Researcher: The target is the putative ATP-dependent helicase DinG from a Clostridiales bacterium, possibly just one domain: MLIKLTELIRQTHGHTLVLFTSYRMMEIIYTGLSDRMTDYPLFLMGKGRLNAIESFRKSGNGVLLASDSAGEGIDLPGDILSSLIVVKLPFPTPDPVGEYEKSLYDNFYSYLSDVIVPSMIIKLRQWIGRGIRRENDTCVFSILDSRAGGRYLNDILAALPDMPVTDRIEDVGRFILSHKDDSYFA

The starting minibinder is: MKLTDDENFEESDLPDGYRLRKFYVEDEDGEIVEHLDAVAAINSNYAEILASKLGPGYRVYEED

Folding the sequences together gives this model.
Amino acid sequence: MLIKLTELIRQTHGHTLVLFTSYRMMEIIYTGLSDRMTDYPLFLMGKGRLNAIESFRKSGNGVLLASDSAGEGIDLPGDILSSLIVVKLPFPTPDPVGEYEKSLYDNFYSYLSDVIVPSMIIKLRQWIGRGIRRENDTCVFSILDSRAGGRYLNDILAALPDMPVTDRIEDVGRFILSHKDDSYFA
Amino acid sequence: MKLTDDENFEESDLPDGYRLRKFYVEDEDGEIVEHLDAVAAINSNYAEILASKLGPGYRVYEED
Repeated sequence: MLIKLTELIRQTHGHTLVLFTSYRMMEIIYTGLSDRMTDYPLFLMGKGRLNAIESFRKSGNGVLLASDSAGEGIDLPGDILSSLIVVKLPFPTPDPVGEYEKSLYDNFYSYLSDVIVPSMIIKLRQWIGRGIRRENDTCVFSILDSRAGGRYLNDILAALPDMPVTDRIEDVGRFILSHKDDSYFA
Repeated sequence: MKLTDDENFEESDLPDGYRLRKFYVEDEDGEIVEHLDAVAAINSNYAEILASKLGPGYRVYEED
């Protein structure tokens, strides 16, 4: 996790929003990144940190870590947000109503396909729309959850805009180099 | 043990908060009449949900 995350951030030269489904994982990753990477300023969004978005924007090239609810409210024009990283697929939290509904299906796969996956996809599209809806479409979207490259890959690809797809980090670096001017790298 | 619902479904591919859980069903006489494997939320009262679906005369217990 930390090694790949560090490599991605370096390939895009910061300019990164990292989205988490768990505050605990976000705090662990924040600490780990702080220890491994001093190249770019790190900002942690959360309770009592109301100026993290402003600090990120003013940094020009920093890295912002945010949870699910905070990610819904982030809209940053310009090159400051040029890489969006999703650490875990945003599956809905099970609840008692959902468990009863699930029991009405013949099997878990049917419930997963009809209810769970569509809910996850709605959230994922909301997150992507903050980065990719820009006029010149110069943002990289990355999913670090290994389940995204396996079981759920086809569902995710069907839901996303038609865009180049890669599993190679080096392609991310080349994309940034080919689409950003010198001011991005300053 | 494999998931009963999907031969190609790996437990590591489950959405967060779910796991494969094992249950057994007793009739009115206390005899075990069925074993059920189901993917369910880790801490849900799924045995009660299954019992309500089976109706009167059956009780459902979790094996773990």

Modeller: Every structure and change in binding here is computed, not measured.

Researcher: How is binding affected by the binder mutations Thr4Pro, Ser12Asp and Asp16Glu?

Modeller: Positively, by prediction, so this variant becomes the current lead. All three sit in loops. Position 4 still makes no steady contact, and position 12 still only grazes the target's Arg147. The longer Glu16 keeps the salt bridge to Arg147 but nears the target's like-charged Asp145. These contacts don't explain the gain.

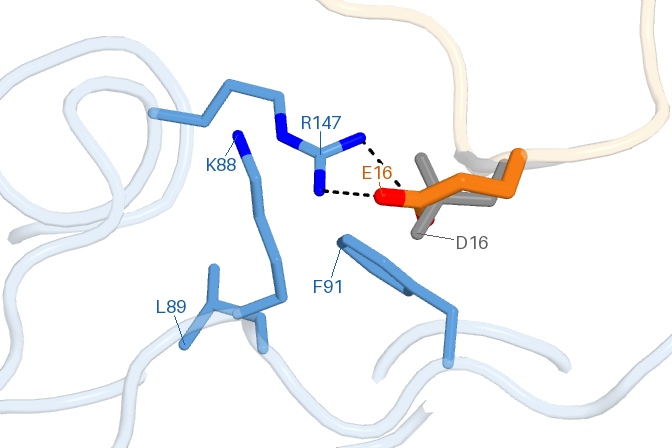
Asp16Glu beside the target's Phe91 and Arg147, with the old side chain gray, the new one orange and target residues blue. Dashes in these pictures mark polar contacts in a single prediction; some don't hold up in repeat predictions, and the text doesn't count them.

Researcher: Should Phe9Tyr with Pro15Trp be considered a gain-of-binding variant?

Modeller: No, it is predicted to lose heavily, with no reliable bound structure. In the current lead, Phe9 rests on the target's Phe108, Tyr109, Leu112 and Arg151, while Pro15 nestles against its Phe91, Phe108, Leu112 and Ile116. Tryptophan may be too bulky there, though this step can't separate the mutations.

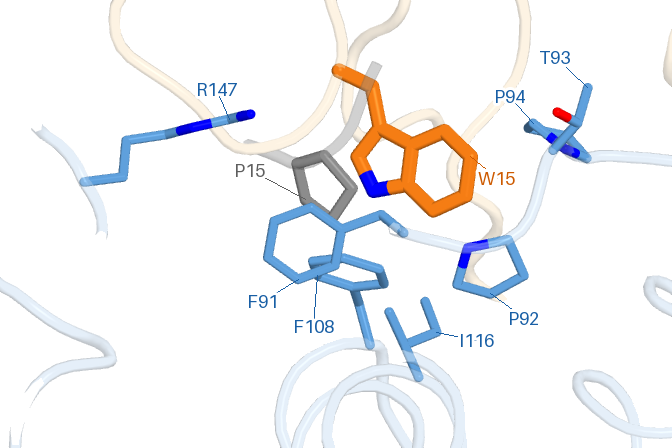
Pro15Trp among the target's Phe91, Phe108 and Ile116.

Researcher: True or false: Asp5Val with Tyr46Gln weakens binding.

Modeller: True, predicted binding weakens. Loop residue 5 loses only a marginal contact. On the binder's helix, Gln46 keeps tyrosine's hydrogen bond to the target's Lys102 but not its packing against Lys102 and Ser103, suggesting that the ring matters.

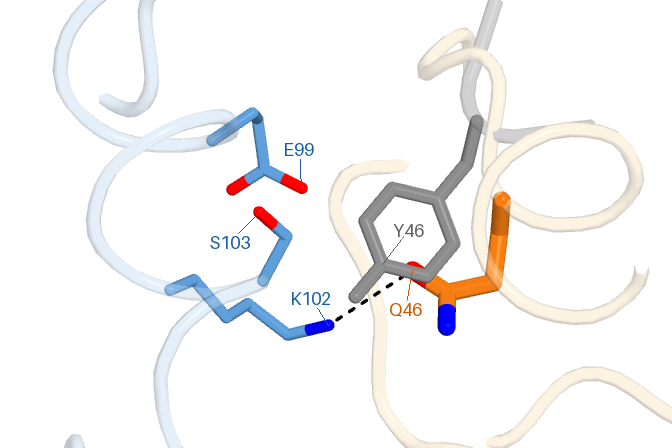
Tyr46Gln near the target's Glu99, Lys102 and Ser103.

Researcher: Does a variant with Leu3Glu, Glu16Ala and Ala40Thr outperform the current lead?

Modeller: No, it underperforms badly in the model and finds no convincing placement. Alanine cannot keep Glu16's salt bridge to the target's Arg147, a plausible cause. But branched threonine might also crowd strand position 40, beside the target's Glu99 and Lys102. Leu3 has no steady contact to lose.

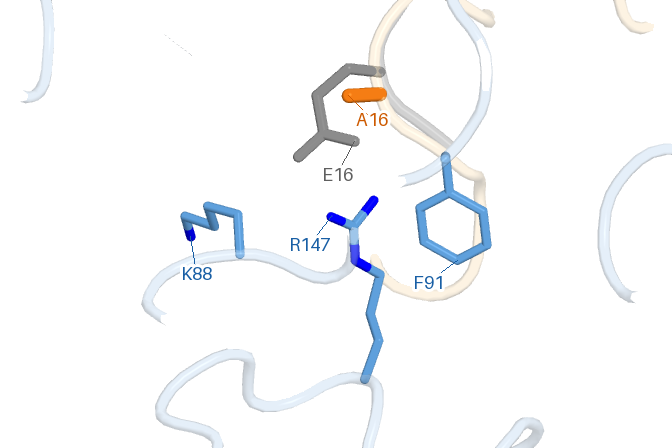
Glu16Ala near the target's Lys88, Phe91 and Arg147.

Researcher: Would Asp6Val with Asp13Val bind more weakly or more strongly?

Modeller: More weakly, the prediction says. Val6 loses Asp6's packing and hydrogen bond with the target's Phe108. Val13 still touches the target's Arg151 and bonds through its backbone to Tyr152, but forfeits the Arg151 salt bridge. Both loop sites may prefer polar side chains.

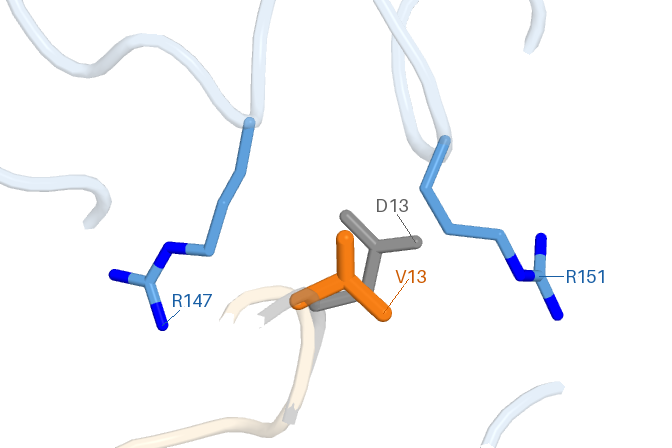
Asp13Val beside the target's Arg147 and Arg151.

Researcher: Is Phe9Leu with Lys53Met predicted to be the better binder?

Modeller: No, predicted worse. The smaller Leu9 keeps the target's Phe108 and Tyr109 but misses Leu112 and Arg151. On the helix, Lys53 packs against the target's Ser103 and hydrogen-bonds to its backbone; methionine has no side-chain donor and only brushes it.

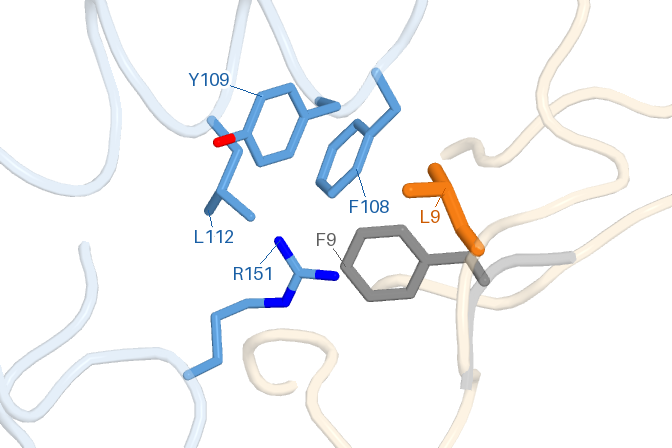
Phe9Leu with the target's Phe108, Tyr109, Leu112 and Arg151.

Researcher: What do Asp6Phe and Pro15Leu do to binding?

Modeller: They hurt it greatly in the prediction, leaving no trustworthy complex. Phenylalanine cannot supply Asp6's hydrogen bond to the backbone of the target's Phe108. Leucine is hydrophobic, like the patch beneath Pro15, but lacks the ring that may hold the binder's loop in shape.

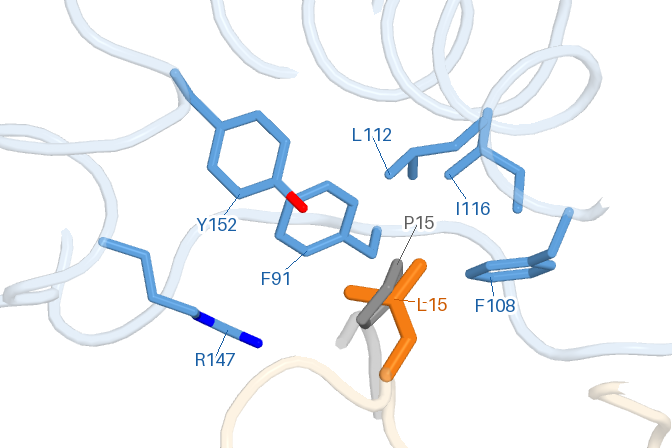
Pro15Leu against the target's Phe91, Phe108, Leu112 and Ile116.

Researcher: Does Ala40Glu with Ile49Val count as a gain of binding?

Modeller: No, it loses predicted binding. Glu40 forms a salt bridge with the target's Lys102 but approaches the like-charged Glu99. The shorter Val49, on the helix, no longer reaches Glu99, and the binder's Ala41 and Ser44 lose their hydrogen bonds to it. The bridge apparently cannot repay those losses.

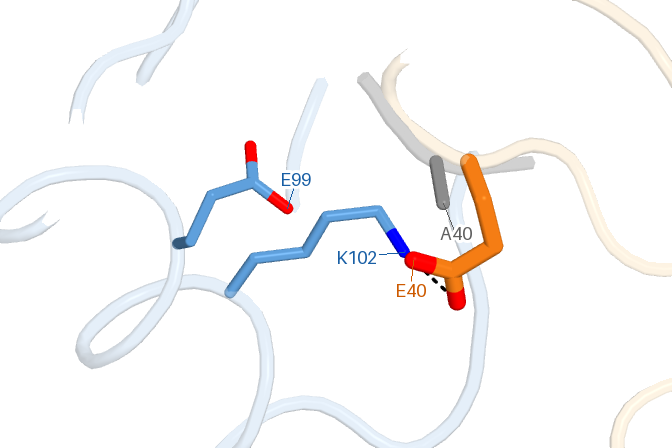
Ala40Glu beside the target's Glu99 and Lys102.

Researcher: True or false: Tyr18Phe with Ala40Asp makes a weaker binder.

Modeller: True, far weaker as modelled. Without its hydroxyl, strand residue 18 still lies against the target's Pro94, Phe108 and Ile116 but leaves Lys102. Asp40 bridges to Lys102 while nearing Glu99, and the binder's Ala41 again lets go of Glu99. That repetition suggests an acid at 40 disturbs its neighbour.

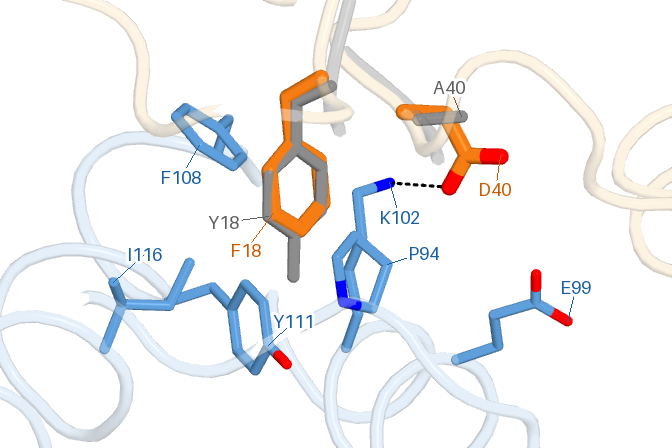
Tyr18Phe and Ala40Asp with the target's Pro94, Glu99, Lys102 and Phe108.

Researcher: Does Phe9Leu with Asp13Gln outperform the current lead?

Modeller: No, they are predicted to perform alike, so the lead stays. Leu9 now touches only the target's Tyr109. Gln13 trades the salt bridge with the target's Arg151 for a hydrogen bond to its backbone, and adds packing against Arg147. That may offset a loss at 9, or neither mutation may matter much.

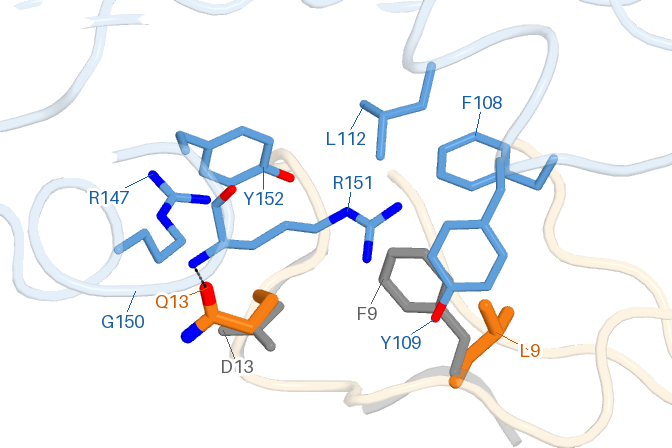
Asp13Gln and Phe9Leu near the target's Tyr109, Arg147 and Arg151.

Researcher: Would Tyr46Glu with Lys53Asp be weaker or stronger?

Modeller: Weaker, most likely, by the model, and the binder shifts position. Glu46 pairs with the target's Lys102 but sits near its Glu99 and lacks the ring's packing. The short Asp53 loses the target's Ser103 altogether. Acids seem ill-suited to this helix face.

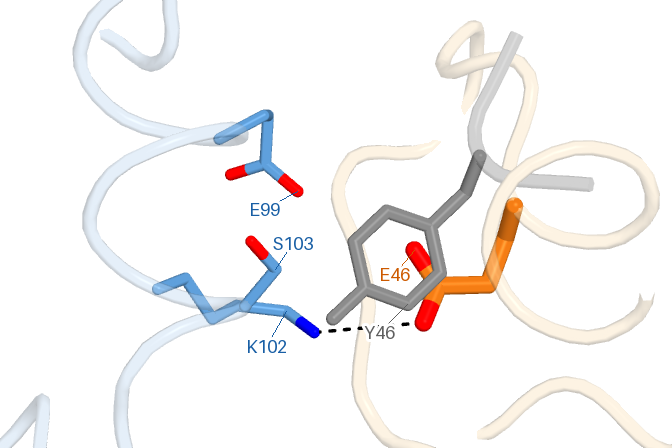
Tyr46Glu near the target's Glu99, Lys102 and Ser103.

Researcher: Is Asn8Ile with Pro15Ile predicted to bind better?

Modeller: No, predicted far worse, with no dependable binding arrangement. Loop residue Asn8 only skims the target's Tyr109, so suspicion falls on position 15. Tryptophan, leucine and isoleucine there all accompany a collapse, suggesting that proline's shape matters beyond hydrophobicity, although each comes with another mutation.

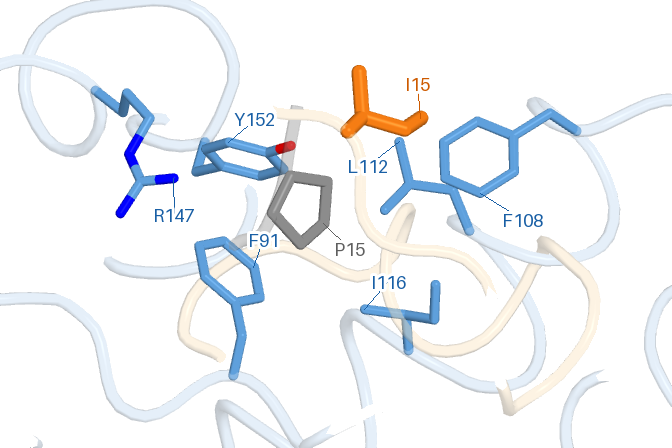
Pro15Ile, overlaid on the current lead's pose, among the target's Phe91, Phe108, Leu112 and Ile116.

Researcher: How is binding affected by Leu14Met and Lys53Arg?

Modeller: Positively in the prediction, making this the current lead. Arg53 keeps lysine's contacts with the target's Ser103, and its broader tip also meets Tyr100 and Leu104. Loop residue Met14 keeps the backbone bond to the target's Arg147 but leaves Phe108. Binder residues 4 to 6 gain contacts with the target's Ser103, Asp106 and Asn107, while Phe9 and Pro15 lose some packing. Arginine's reach is a plausible, unisolated cause.

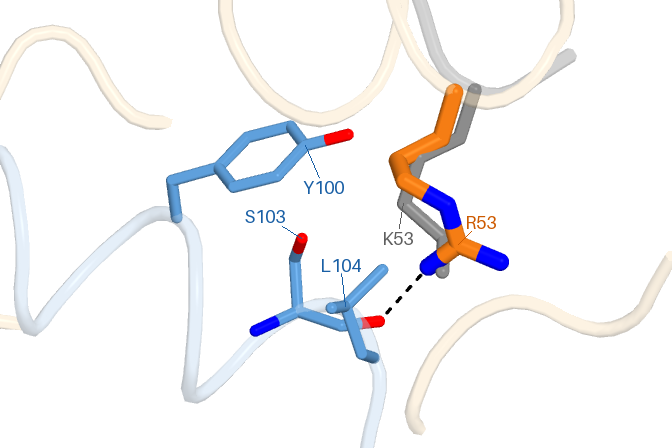
Lys53Arg with the target's Tyr100, Ser103 and Leu104.

Researcher: Should Asp5Gln with Tyr46Leu be considered a gain-of-binding variant?

Modeller: No, the predicted loss is large. Gln5 loses Asp5's backbone-to-backbone hydrogen bond with the target's Asp106. Leu46 hardly reaches the target's Lys102 and Ser103, whereas tyrosine bonds to Lys102 and lies against Glu99 and Ser103. Position 46 seems to need both ring and polar tip.

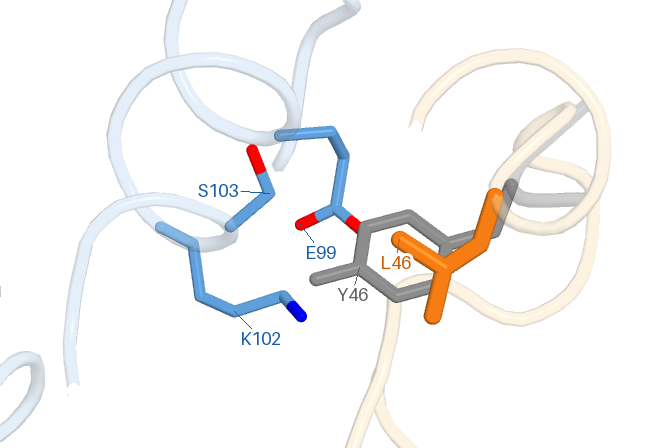
Tyr46Leu near the target's Glu99, Lys102 and Ser103.

Researcher: True or false: Phe9Tyr with Ala51Leu weakens binding.

Modeller: False, predicted binding strengthens, and both mutations are kept. Tyr9 stays on the target's Phe108 but leaves Tyr109, and helix position 51 makes no steady contact either way. The binder's Met14 now settles against the target's Phe108, Tyr109 and Leu112, which may outweigh the hydrogen bonds lost at binder positions 13 and 44. Tyrosine's acceptance here points to Pro15Trp in the earlier collapse.

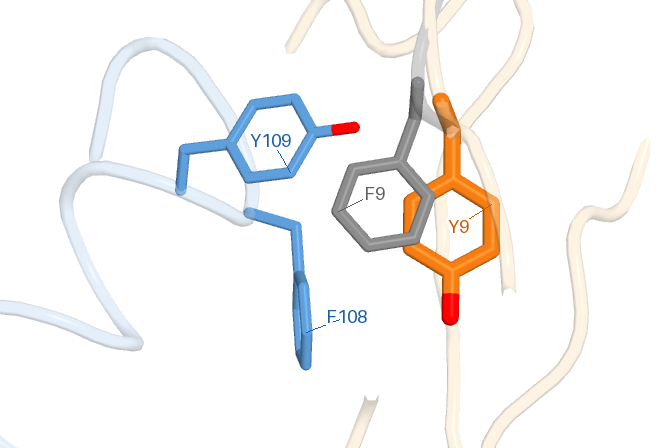
Phe9Tyr beside the target's Phe108 and Tyr109.

Researcher: Which design is best overall?

Modeller: That last one, predicted to bind far better than the start, with a confidently modelled interface. It carries Thr4Pro, Phe9Tyr, Ser12Asp, Leu14Met, Asp16Glu, Ala51Leu and Lys53Arg: MKLPDDENYEEDDMPEGYRLRKFYVEDEDGEIVEHLDAVAAINSNYAEILLSRLGPGYRVYEED

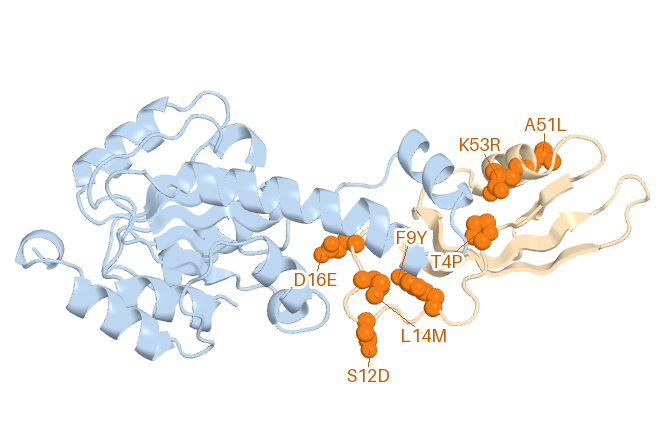
The final complex, with the target pale blue, the binder pale orange and the changed side chains as orange spheres.

Researcher: What does this target want from a binder?

Modeller: The predictions favor covering the target's hydrophobic patch around Phe108 with the binder's compact Pro15, flexible Met14, Tyr18 and an aromatic at 9. At its edges they favor an acid at 16 for the target's Arg147, aspartate at 6 for the Phe108 backbone, and aspartate or glutamine at 13 for Arg151. Along the target's helix from Glu99 to Leu104, they favor small residues at binder positions 40 and 41, tyrosine at 46, isoleucine at 49 and a long hydrogen-bond donor, arginine, at 53.

They disfavor replacing the binder's Pro15 or Tyr46, hydrophobic residues at 6, and acids at 40 or 46, where pairing with the target's Lys102 also means approaching its Glu99. Since mutations always come in groups, each preference remains an inference.